# Nanobody substitutions against a Pentatominae E3 ubiquitin-protein ligase

Target, an E3 ubiquitin-protein ligase from Pentatominae, or possibly one domain of it: MSQIVLKCRQCRKQLLDSTISPILSGHNSVLDAKSIIYPYCDNDCEDIINSLYLEETSFPEWILSSVDEAGWKKGKVKCPKCSARVGSFDFVSGRKCKCNENVLPPLHLIKSKVDFQLIETLD

Starting binder, a 115-residue nanobody (VHH): QVQLQESGGGLVQPGGSLRLSCAASGSISSLIFVGWYRQPPGKQREWVATITFADRITYADSVKGRFAISRDNAKNTVYLQMNDLKPEDTAVYYCNAYKRGQLSWGQGTQVTVSS

Here is the predicted structure of the unmutated complex.
Amino acid sequence: MSQIVLKCRQCRKQLLDSTISPILSGHNSVLDAKSIIYPYCDNDCEDIINSLYLEETSFPEWILSSVDEAGWKKGKVKCPKCSARVGSFDFVSGRKCKCNENVLPPLHLIKSKVDFQLIETLD
Amino acid sequence: QVQLQESGGGLVQPGGSLRLSCAASGSISSLIFVGWYRQPPGKQREWVATITFADRITYADSVKGRFAISRDNAKNTVYLQMNDLKPEDTAVYYCNAYKRGQLSWGQGTQVTVSS
Repeated sequence: MSQIVLKCRQCRKQLLDSTISPILSGHNSVLDAKSIIYPYCDNDCEDIINSLYLEETSFPEWILSSVDEAGWKKGKVKCPKCSARVGSFDFVSGRKCKCNENVLPPLHLIKSKVDFQLIETLD
Repeated sequence: QVQLQESGGGLVQPGGSLRLSCAASGSISSLIFVGWYRQPPGKQREWVATITFADRITYADSVKGRFAISRDNAKNTVYLQMNDLKPEDTAVYYCNAYKRGQLSWGQGTQVTVSS
């Protein structure tokens, strides 16, 4: 099973570990490493290509704290070390994917603001 | 397809109390969060309080210490206990709920605080 670690592109602070915090597509499916490296979308679902979404029940504590402070409304996701913006969240608007099939998960990281590292396990 | 119905609004004197209910058509234990919002006359809808699946609770500053959000999973209902009500609390109160892939809103219940 592959492990993905996301790091802040600016300061290299580790932001999450996919074995603890699963990474989702804009269609709410858990992504593996291949899907992140080689994203696939049948339609004009560019958000899947440019964004990494997180599962609410497994947010890392630094994200959960920020979301709590915002009352689960709207906000920016900022690196806990250097404060660079790495994503955003919006639990209120119910934004849909461009394909109009799904409400997007409310919190995403911006692919260009993070570096990811694949760690392959030998199981 | 979660349907939400608010109830418990009404007319109350300043300093009084009301308890709002947000009843869900499905199990509320599967919801990521339930929130309360209000829309005062002539103003934009504003956030009031949120309770999450892990019972993490947050309040807007304007209601802290006066309002309490809670839930009863057996009744599939989230409550907003409103104490020490003020004329500024007059609004239509809405609940919303988020489940992965679905955001739902109720129709609202009117709360009027007037002497």

The target site consists mostly of loop residues: polar Asn28, acidic Glu55 and Glu56, basic Lys73, Gly71, and hydrophobic Trp72, Phe91, Val92 and Pro106. Leu64 and Asp68 are helical. Substitutions always refer to the binder, and numbering is sequential along each chain rather than by an antibody scheme. All structures and outcomes here are computed, and none has been confirmed by experiment.

Each variant is built on and compared with the template, the best design so far, which is initially the starting binder.

## p.Phe53Ile, p.Arg100Tyr and p.Leu103Ile

Phe53 in CDR2 rests against target Thr57. In CDR3, Arg100 grazes target Asn28 and Glu55, and Leu103 meets target Val92. Predicted affinity decreases. The variant cannot be placed reliably, so no contact explains the loss.

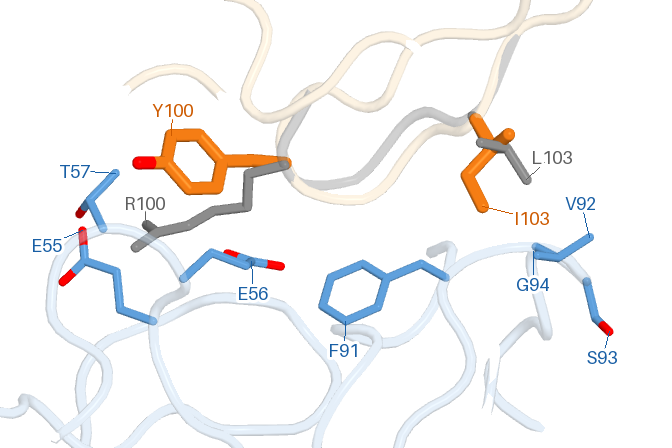
Close-up of p.Arg100Tyr and p.Leu103Ile laid onto the template's pose, with old side chains gray, new ones orange and target residues, including Glu55 and Val92, blue. Dashes in these pictures mark polar contacts in a single prediction; the discussion ignores those that don't recur across predictions.

## p.Arg100His

Histidine alone replaces the arginine that brushes target Asn28 and Glu55. This variant scores below the template. Its position on the target is uncertain, leaving the reason unclear.

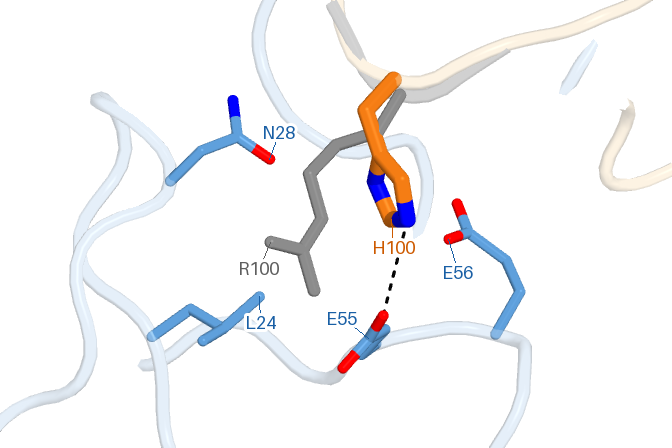
The p.Arg100His substitution near target Asn28, Glu55 and Glu56.

## p.Thr50Tyr, p.Arg56His and p.Arg100Tyr

In CDR2, Thr50 touches target Trp72, while Arg56 lies against target Leu64 and forms a salt bridge with Asp68. The lightly engaged Arg100 changes too. A weaker binder is expected. No dependable pose emerges; losing the positive charge opposite target Asp68 may contribute, as may crowding at position 50.

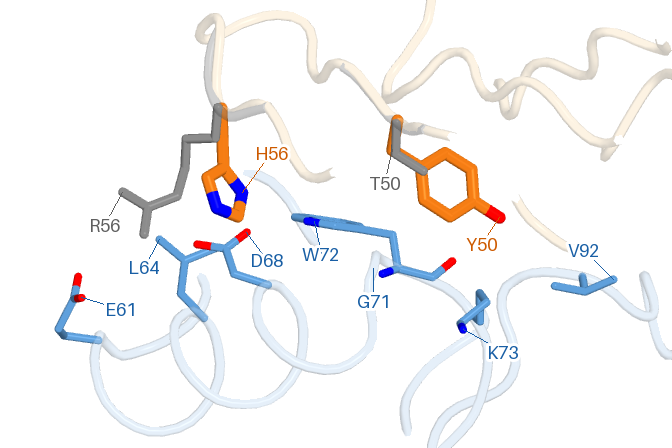
Substitutions p.Arg56His and p.Thr50Tyr on the template's pose, with target Leu64, Asp68 and Trp72.

## p.Phe53Met, p.Tyr98Phe and p.Gly101Ser

Phe53 contacts target Thr57. In CDR3, Tyr98 hydrogen-bonds to target Glu56 and lies against it and Pro106, while Gly101 skims target Val103. Together the substitutions are predicted to diminish binding. The new contacts are unresolved, though removing the tyrosine hydroxyl could cost the hydrogen bond.

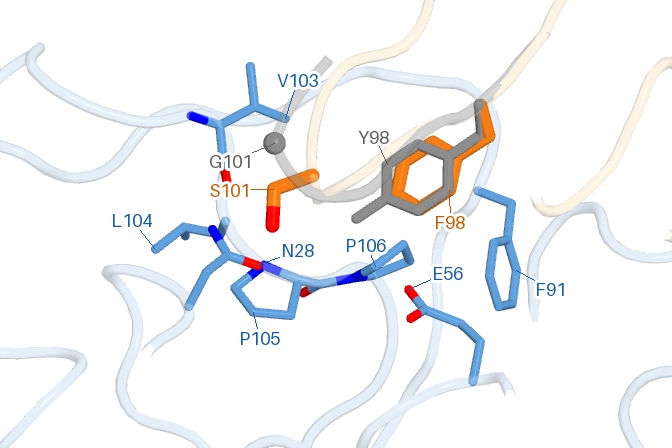
Substitutions p.Tyr98Phe and p.Gly101Ser on the template's pose, with target Glu56, Val103 and Pro106.

## p.Tyr98Asp, p.Gly101Lys and p.Leu103Phe

These CDR3 substitutions replace Tyr98 at target Glu56 and Pro106, Gly101 near target Val103, and Leu103 at target Val92. Predicted affinity falls, and the binding geometry is uncertain. Aspartate at 98 gives up an aromatic ring and might repel target Glu56, but its effect is not isolated.

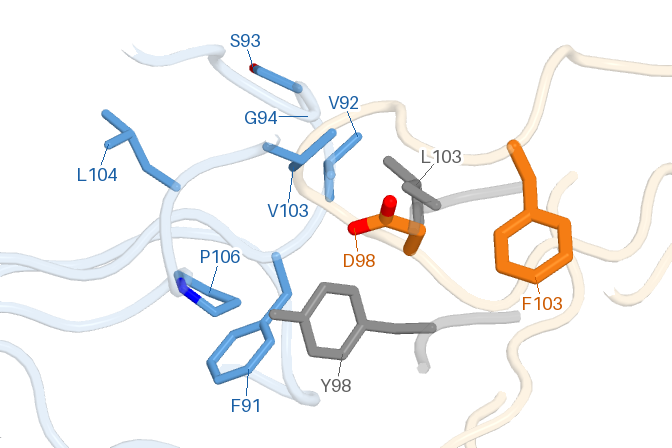
Substitutions p.Tyr98Asp and p.Leu103Phe on the template's pose, with target Phe91, Val92 and Pro106.

## p.Thr52Asn, p.Phe53Ser and p.Leu103Ser

Thr52 in CDR2 sits against target Trp72, Phe53 against target Thr57, and Leu103 against target Val92. The combination scores below the template and has no trustworthy pose. All three substitutions remove nonpolar surface, which may be their shared cost.

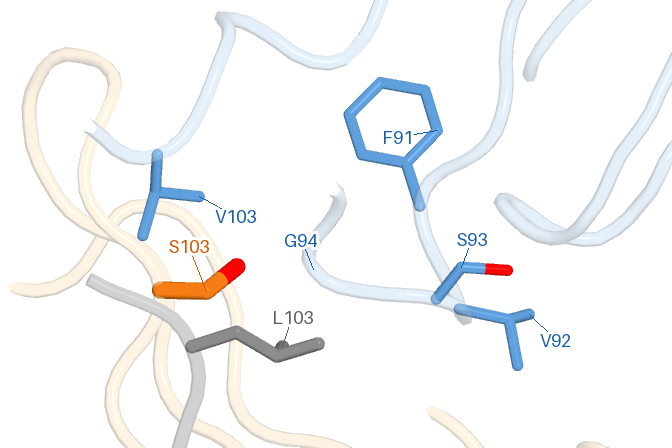
The p.Leu103Ser substitution near target Phe91, Val92 and Ser93.

## p.Ala54Arg, p.Arg100His and p.Leu103Ser

Ala54 in CDR2 has no consistent partner, Arg100 only grazes target Asn28 and Glu55, and Leu103 touches target Val92. Predicted affinity increases, and this variant becomes the template.

Arg54 reaches target Leu64. His100 hydrogen-bonds to target Asn28 and Glu56 and nestles against Glu55, Glu56 and Pro105. Ser103 makes no lasting contact, Arg56 leaves target Leu64, and Thr58 loosens from target Asp68. Both p.Arg100His and p.Leu103Ser appear in earlier, lower-scoring variants, which suggests that the gain depends on Arg54 or on the combination.

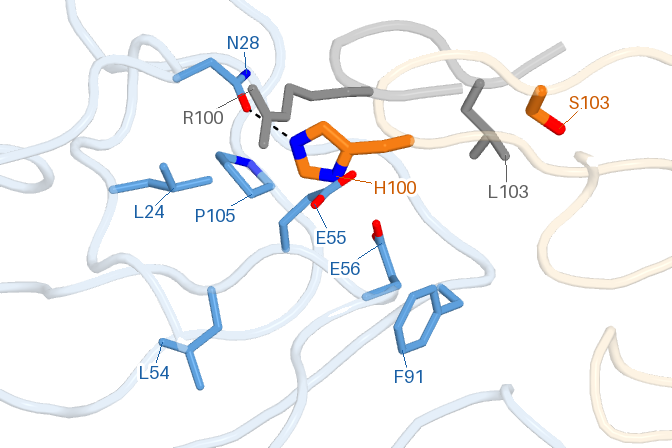
Substitutions p.Arg100His and p.Leu103Ser with target Asn28, Glu56, Phe91 and Pro105.

## p.His100Tyr

Tyrosine replaces the histidine that hydrogen-bonds to target Asn28 and Glu56. The variant is expected to be a much weaker binder, and it cannot be positioned with confidence. The larger ring probably cannot reproduce histidine's hydrogen-bond geometry in this polar niche.

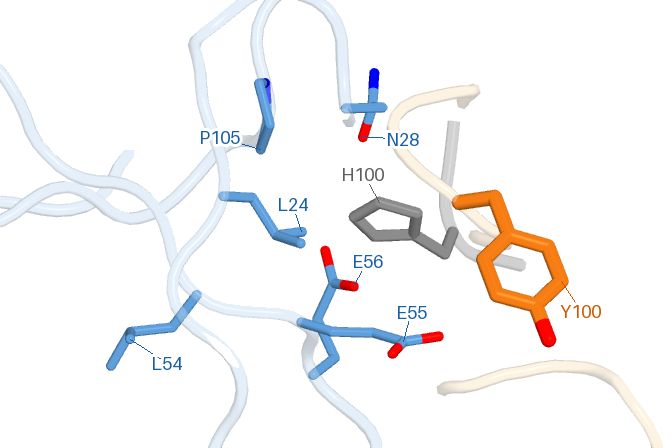
The p.His100Tyr substitution among target Asn28, Glu55, Glu56 and Pro105.

## p.Arg56Lys

In the current template, Arg56 leans on target Asp68. Lysine is predicted to boost binding and is carried forward into the new template. It touches the same aspartate, so the contacts do not explain the gain. Its slimmer tip may fit more easily while keeping a positive charge near the acid.

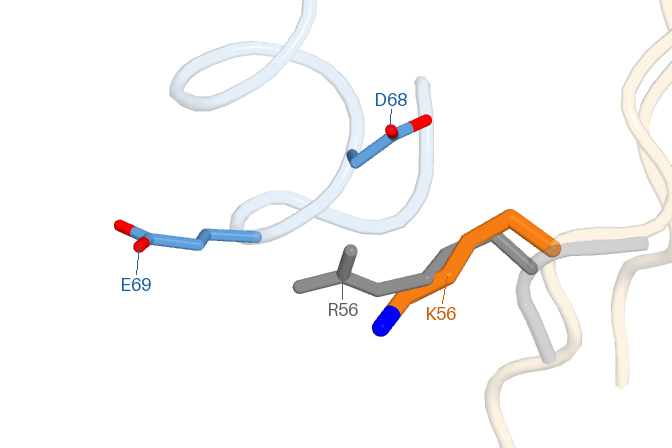
The p.Arg56Lys substitution beside target Asp68 and Glu69.

## p.Phe33Leu, p.Thr50Glu and p.Phe53Gln

Phe33 in CDR1 lies against target Trp72 and Phe91, Thr50 now just reaches target Gly71, and Phe53 contacts target Thr57 and Trp72. Predicted affinity decreases sharply, with no reliable placement. Lost aromatic packing or a new charge beside a nonpolar patch could be responsible.

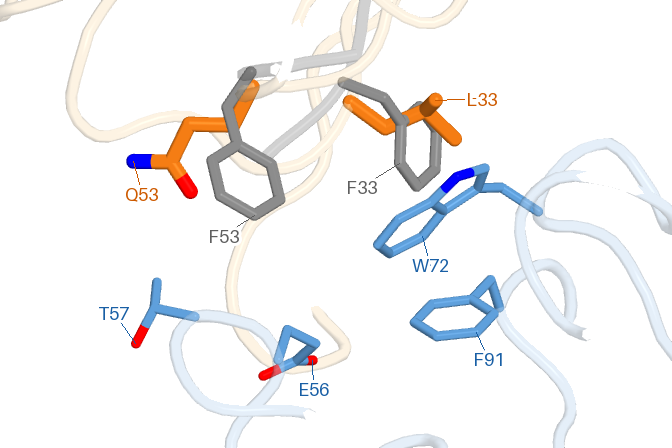
Substitutions p.Phe33Leu and p.Phe53Gln with target Thr57, Trp72 and Phe91.

## p.Thr52Asp, p.Lys56Glu and p.His100Tyr

Thr52 meets target Trp72, Lys56 meets target Asp68, and His100 bonds to target Asn28 and Glu56. This variant scores far below the template, and its contacts are unresolved. Tyrosine at 100 is already costly alone, and glutamate at 56 may add repulsion from target Asp68.

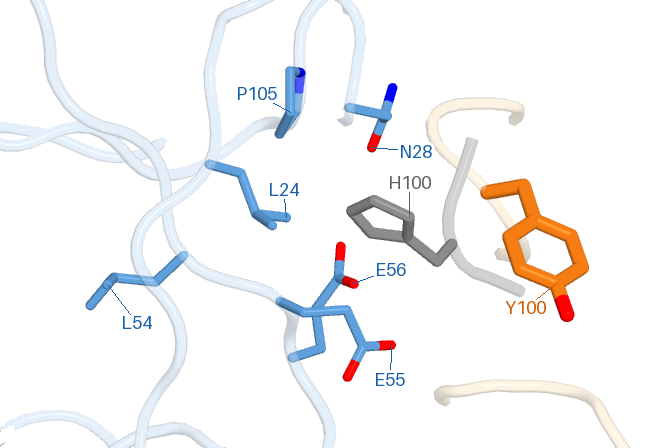
The p.His100Tyr substitution with target Leu24, Asn28 and Glu56.

## p.Thr52Leu, p.Lys56Tyr and p.His100Lys

The same positions, facing target Trp72, Asp68 and the Asn28–Glu56 niche, receive different side chains. Much weaker binding is predicted, without a credible pose. Added bulk at 52, lost charge at 56 and loss of the histidine ring are all possible causes.

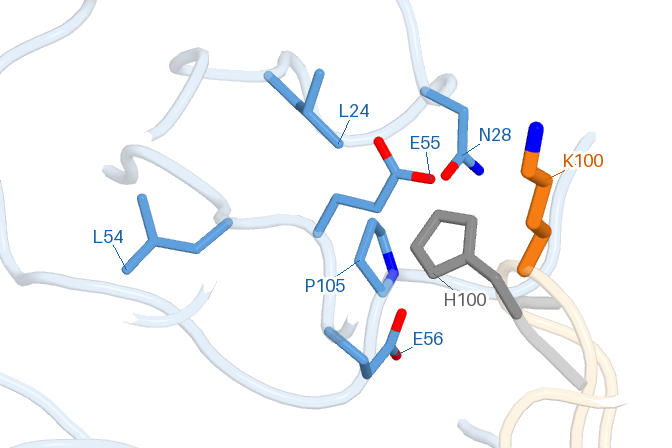
The p.His100Lys substitution near target Asn28, Glu55 and Glu56.

## p.Phe33Tyr, p.Lys56Leu and p.Thr58Gly

Phe33 contacts target Trp72 and Phe91, Lys56 contacts target Asp68, and Thr58 in CDR2 brushes target Asp68 and Gly71. Predicted affinity drops steeply. The arrangement is uncertain, but a hydroxyl among aromatic rings, a missing charge or a more flexible backbone could each matter.

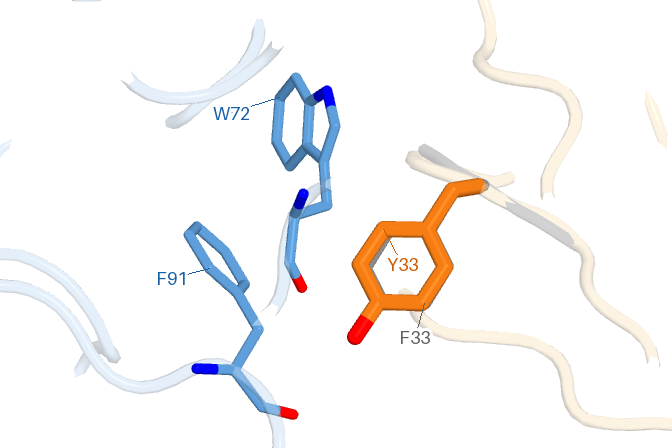
The p.Phe33Tyr substitution on the template's pose, with target Trp72 and Phe91.

## p.Thr52Phe

Phenylalanine replaces the threonine resting on target Trp72. This single substitution is predicted to diminish binding greatly. No clear pose results; the likeliest reading is that the space beside the tryptophan is too tight for a large ring.

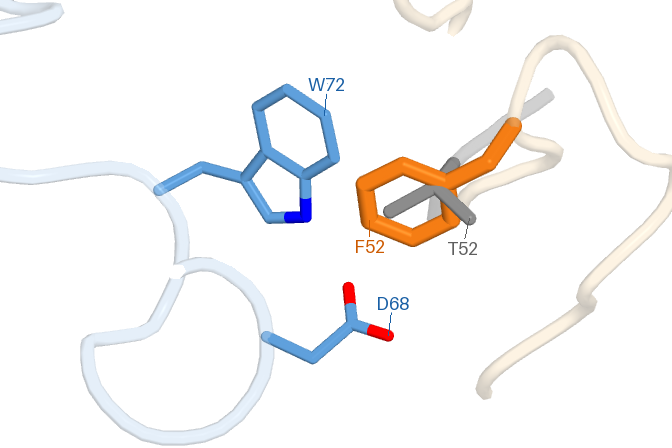
The p.Thr52Phe substitution with target Asp68 and Trp72.

## p.Arg54Ile, p.Lys56Arg and p.His100Arg

Arg54 now forms a salt bridge with target Glu61 and lies along Leu64. Lys56 touches target Asp68, and His100 bonds to target Asn28 and Glu56. The result scores far below the template, with its geometry undetermined. It reverses two retained substitutions and removes the charge at 54, so the cost may be shared.

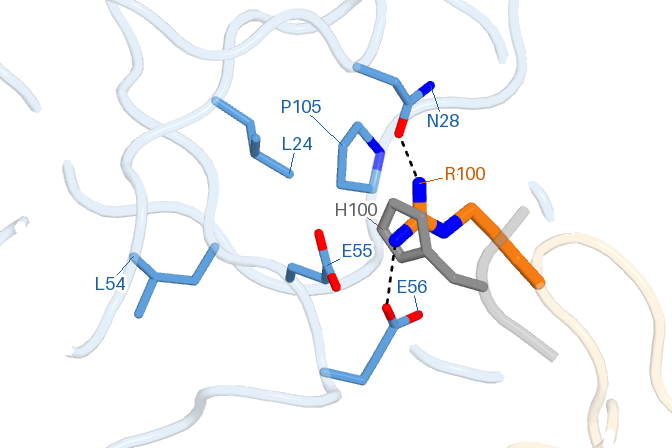
The p.His100Arg substitution among target Asn28, Glu56 and Pro105.

## p.Ile32Val, p.Phe53Asn and p.Ile57Thr

Ile32 in CDR1 touches target Glu56 and Trp72, Phe53 touches target Thr57 and Trp72, and Ile57 in CDR2 has no regular partner. Predicted affinity increases greatly, and all three substitutions are kept.

Val32 retains isoleucine's partners, while Asn53 and binder Thr57 make no persistent contact. Elsewhere, framework Trp47 and CDR2 Thr50 settle against target Gly71, and Thr50 hydrogen-bonds to its backbone. The salt bridge from Arg54 to target Glu61 disappears, as do the hydrogen bonds from Tyr98 to target Glu56 and from His100 to target Asn28. Smaller side chains may let the binder reseat against the target's Gly71 loop, though no single substitution can be credited.

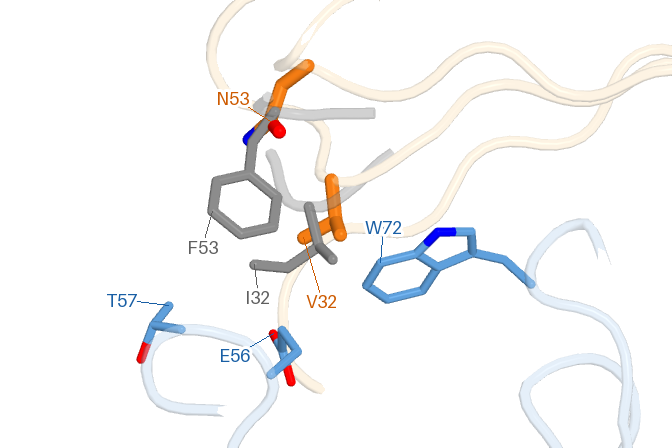
Substitutions p.Ile32Val and p.Phe53Asn with target Glu56, Thr57 and Trp72.

## The resulting design and what the predictions favor

The best design overall carries p.Ile32Val, p.Phe53Asn, p.Ala54Arg, p.Arg56Lys, p.Ile57Thr, p.Arg100His and p.Leu103Ser. It is expected to be a far stronger binder than the starting nanobody, although its interface is modelled with only moderate confidence.

Final sequence: QVQLQESGGGLVQPGGSLRLSCAASGSISSLVFVGWYRQPPGKQREWVATITNRDKTTYADSVKGRFAISRDNAKNTVYLQMNDLKPEDTAVYYCNAYKHGQSSWGQGTQVTVSS

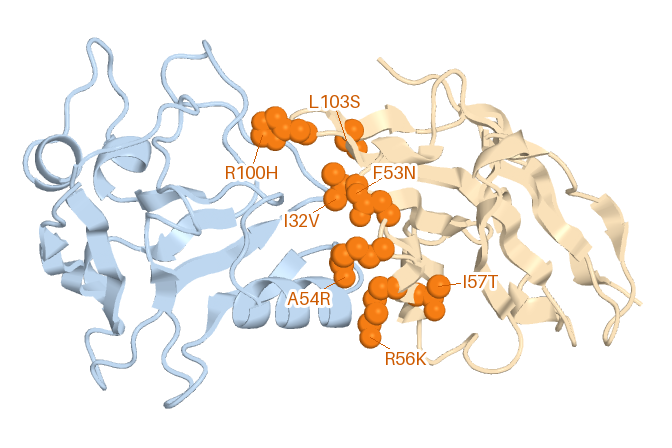
The whole final complex, with the target pale blue, the binder pale orange and side chains that differ from the start as orange spheres.

The predictions favor a close fit around target Trp72, supplied by compact Val32, Thr50 and Thr52 and aromatic Phe33. Thr50 also bonds to the backbone of target Gly71, and Trp47 covers target Gly71 and Lys73. Phe33 and Tyr98 share target Phe91, with Tyr98 extending to target Pro106. Every variant that alters either ring scores lower, although always with other substitutions present.

At the helical part of the site, the predictions favor long, positive side chains. Arg54 lies on target Leu64 and now forms a salt bridge with Asp68, which binder Lys56 also touches. Beside target Glu55 and Glu56, they favor histidine at 100, hydrogen-bonded to Glu56, though it does not help the starting binder on its own. Binder positions 53, 57 and 103 can be small and polar in this combination.

The clearest things to avoid are phenylalanine at 52 and tyrosine in place of His100, each predicted to be very costly alone. Combined substitutions argue more tentatively against acidic residues at 50, 52, 56 and 98, and against removing the positive charge at 54 or 56.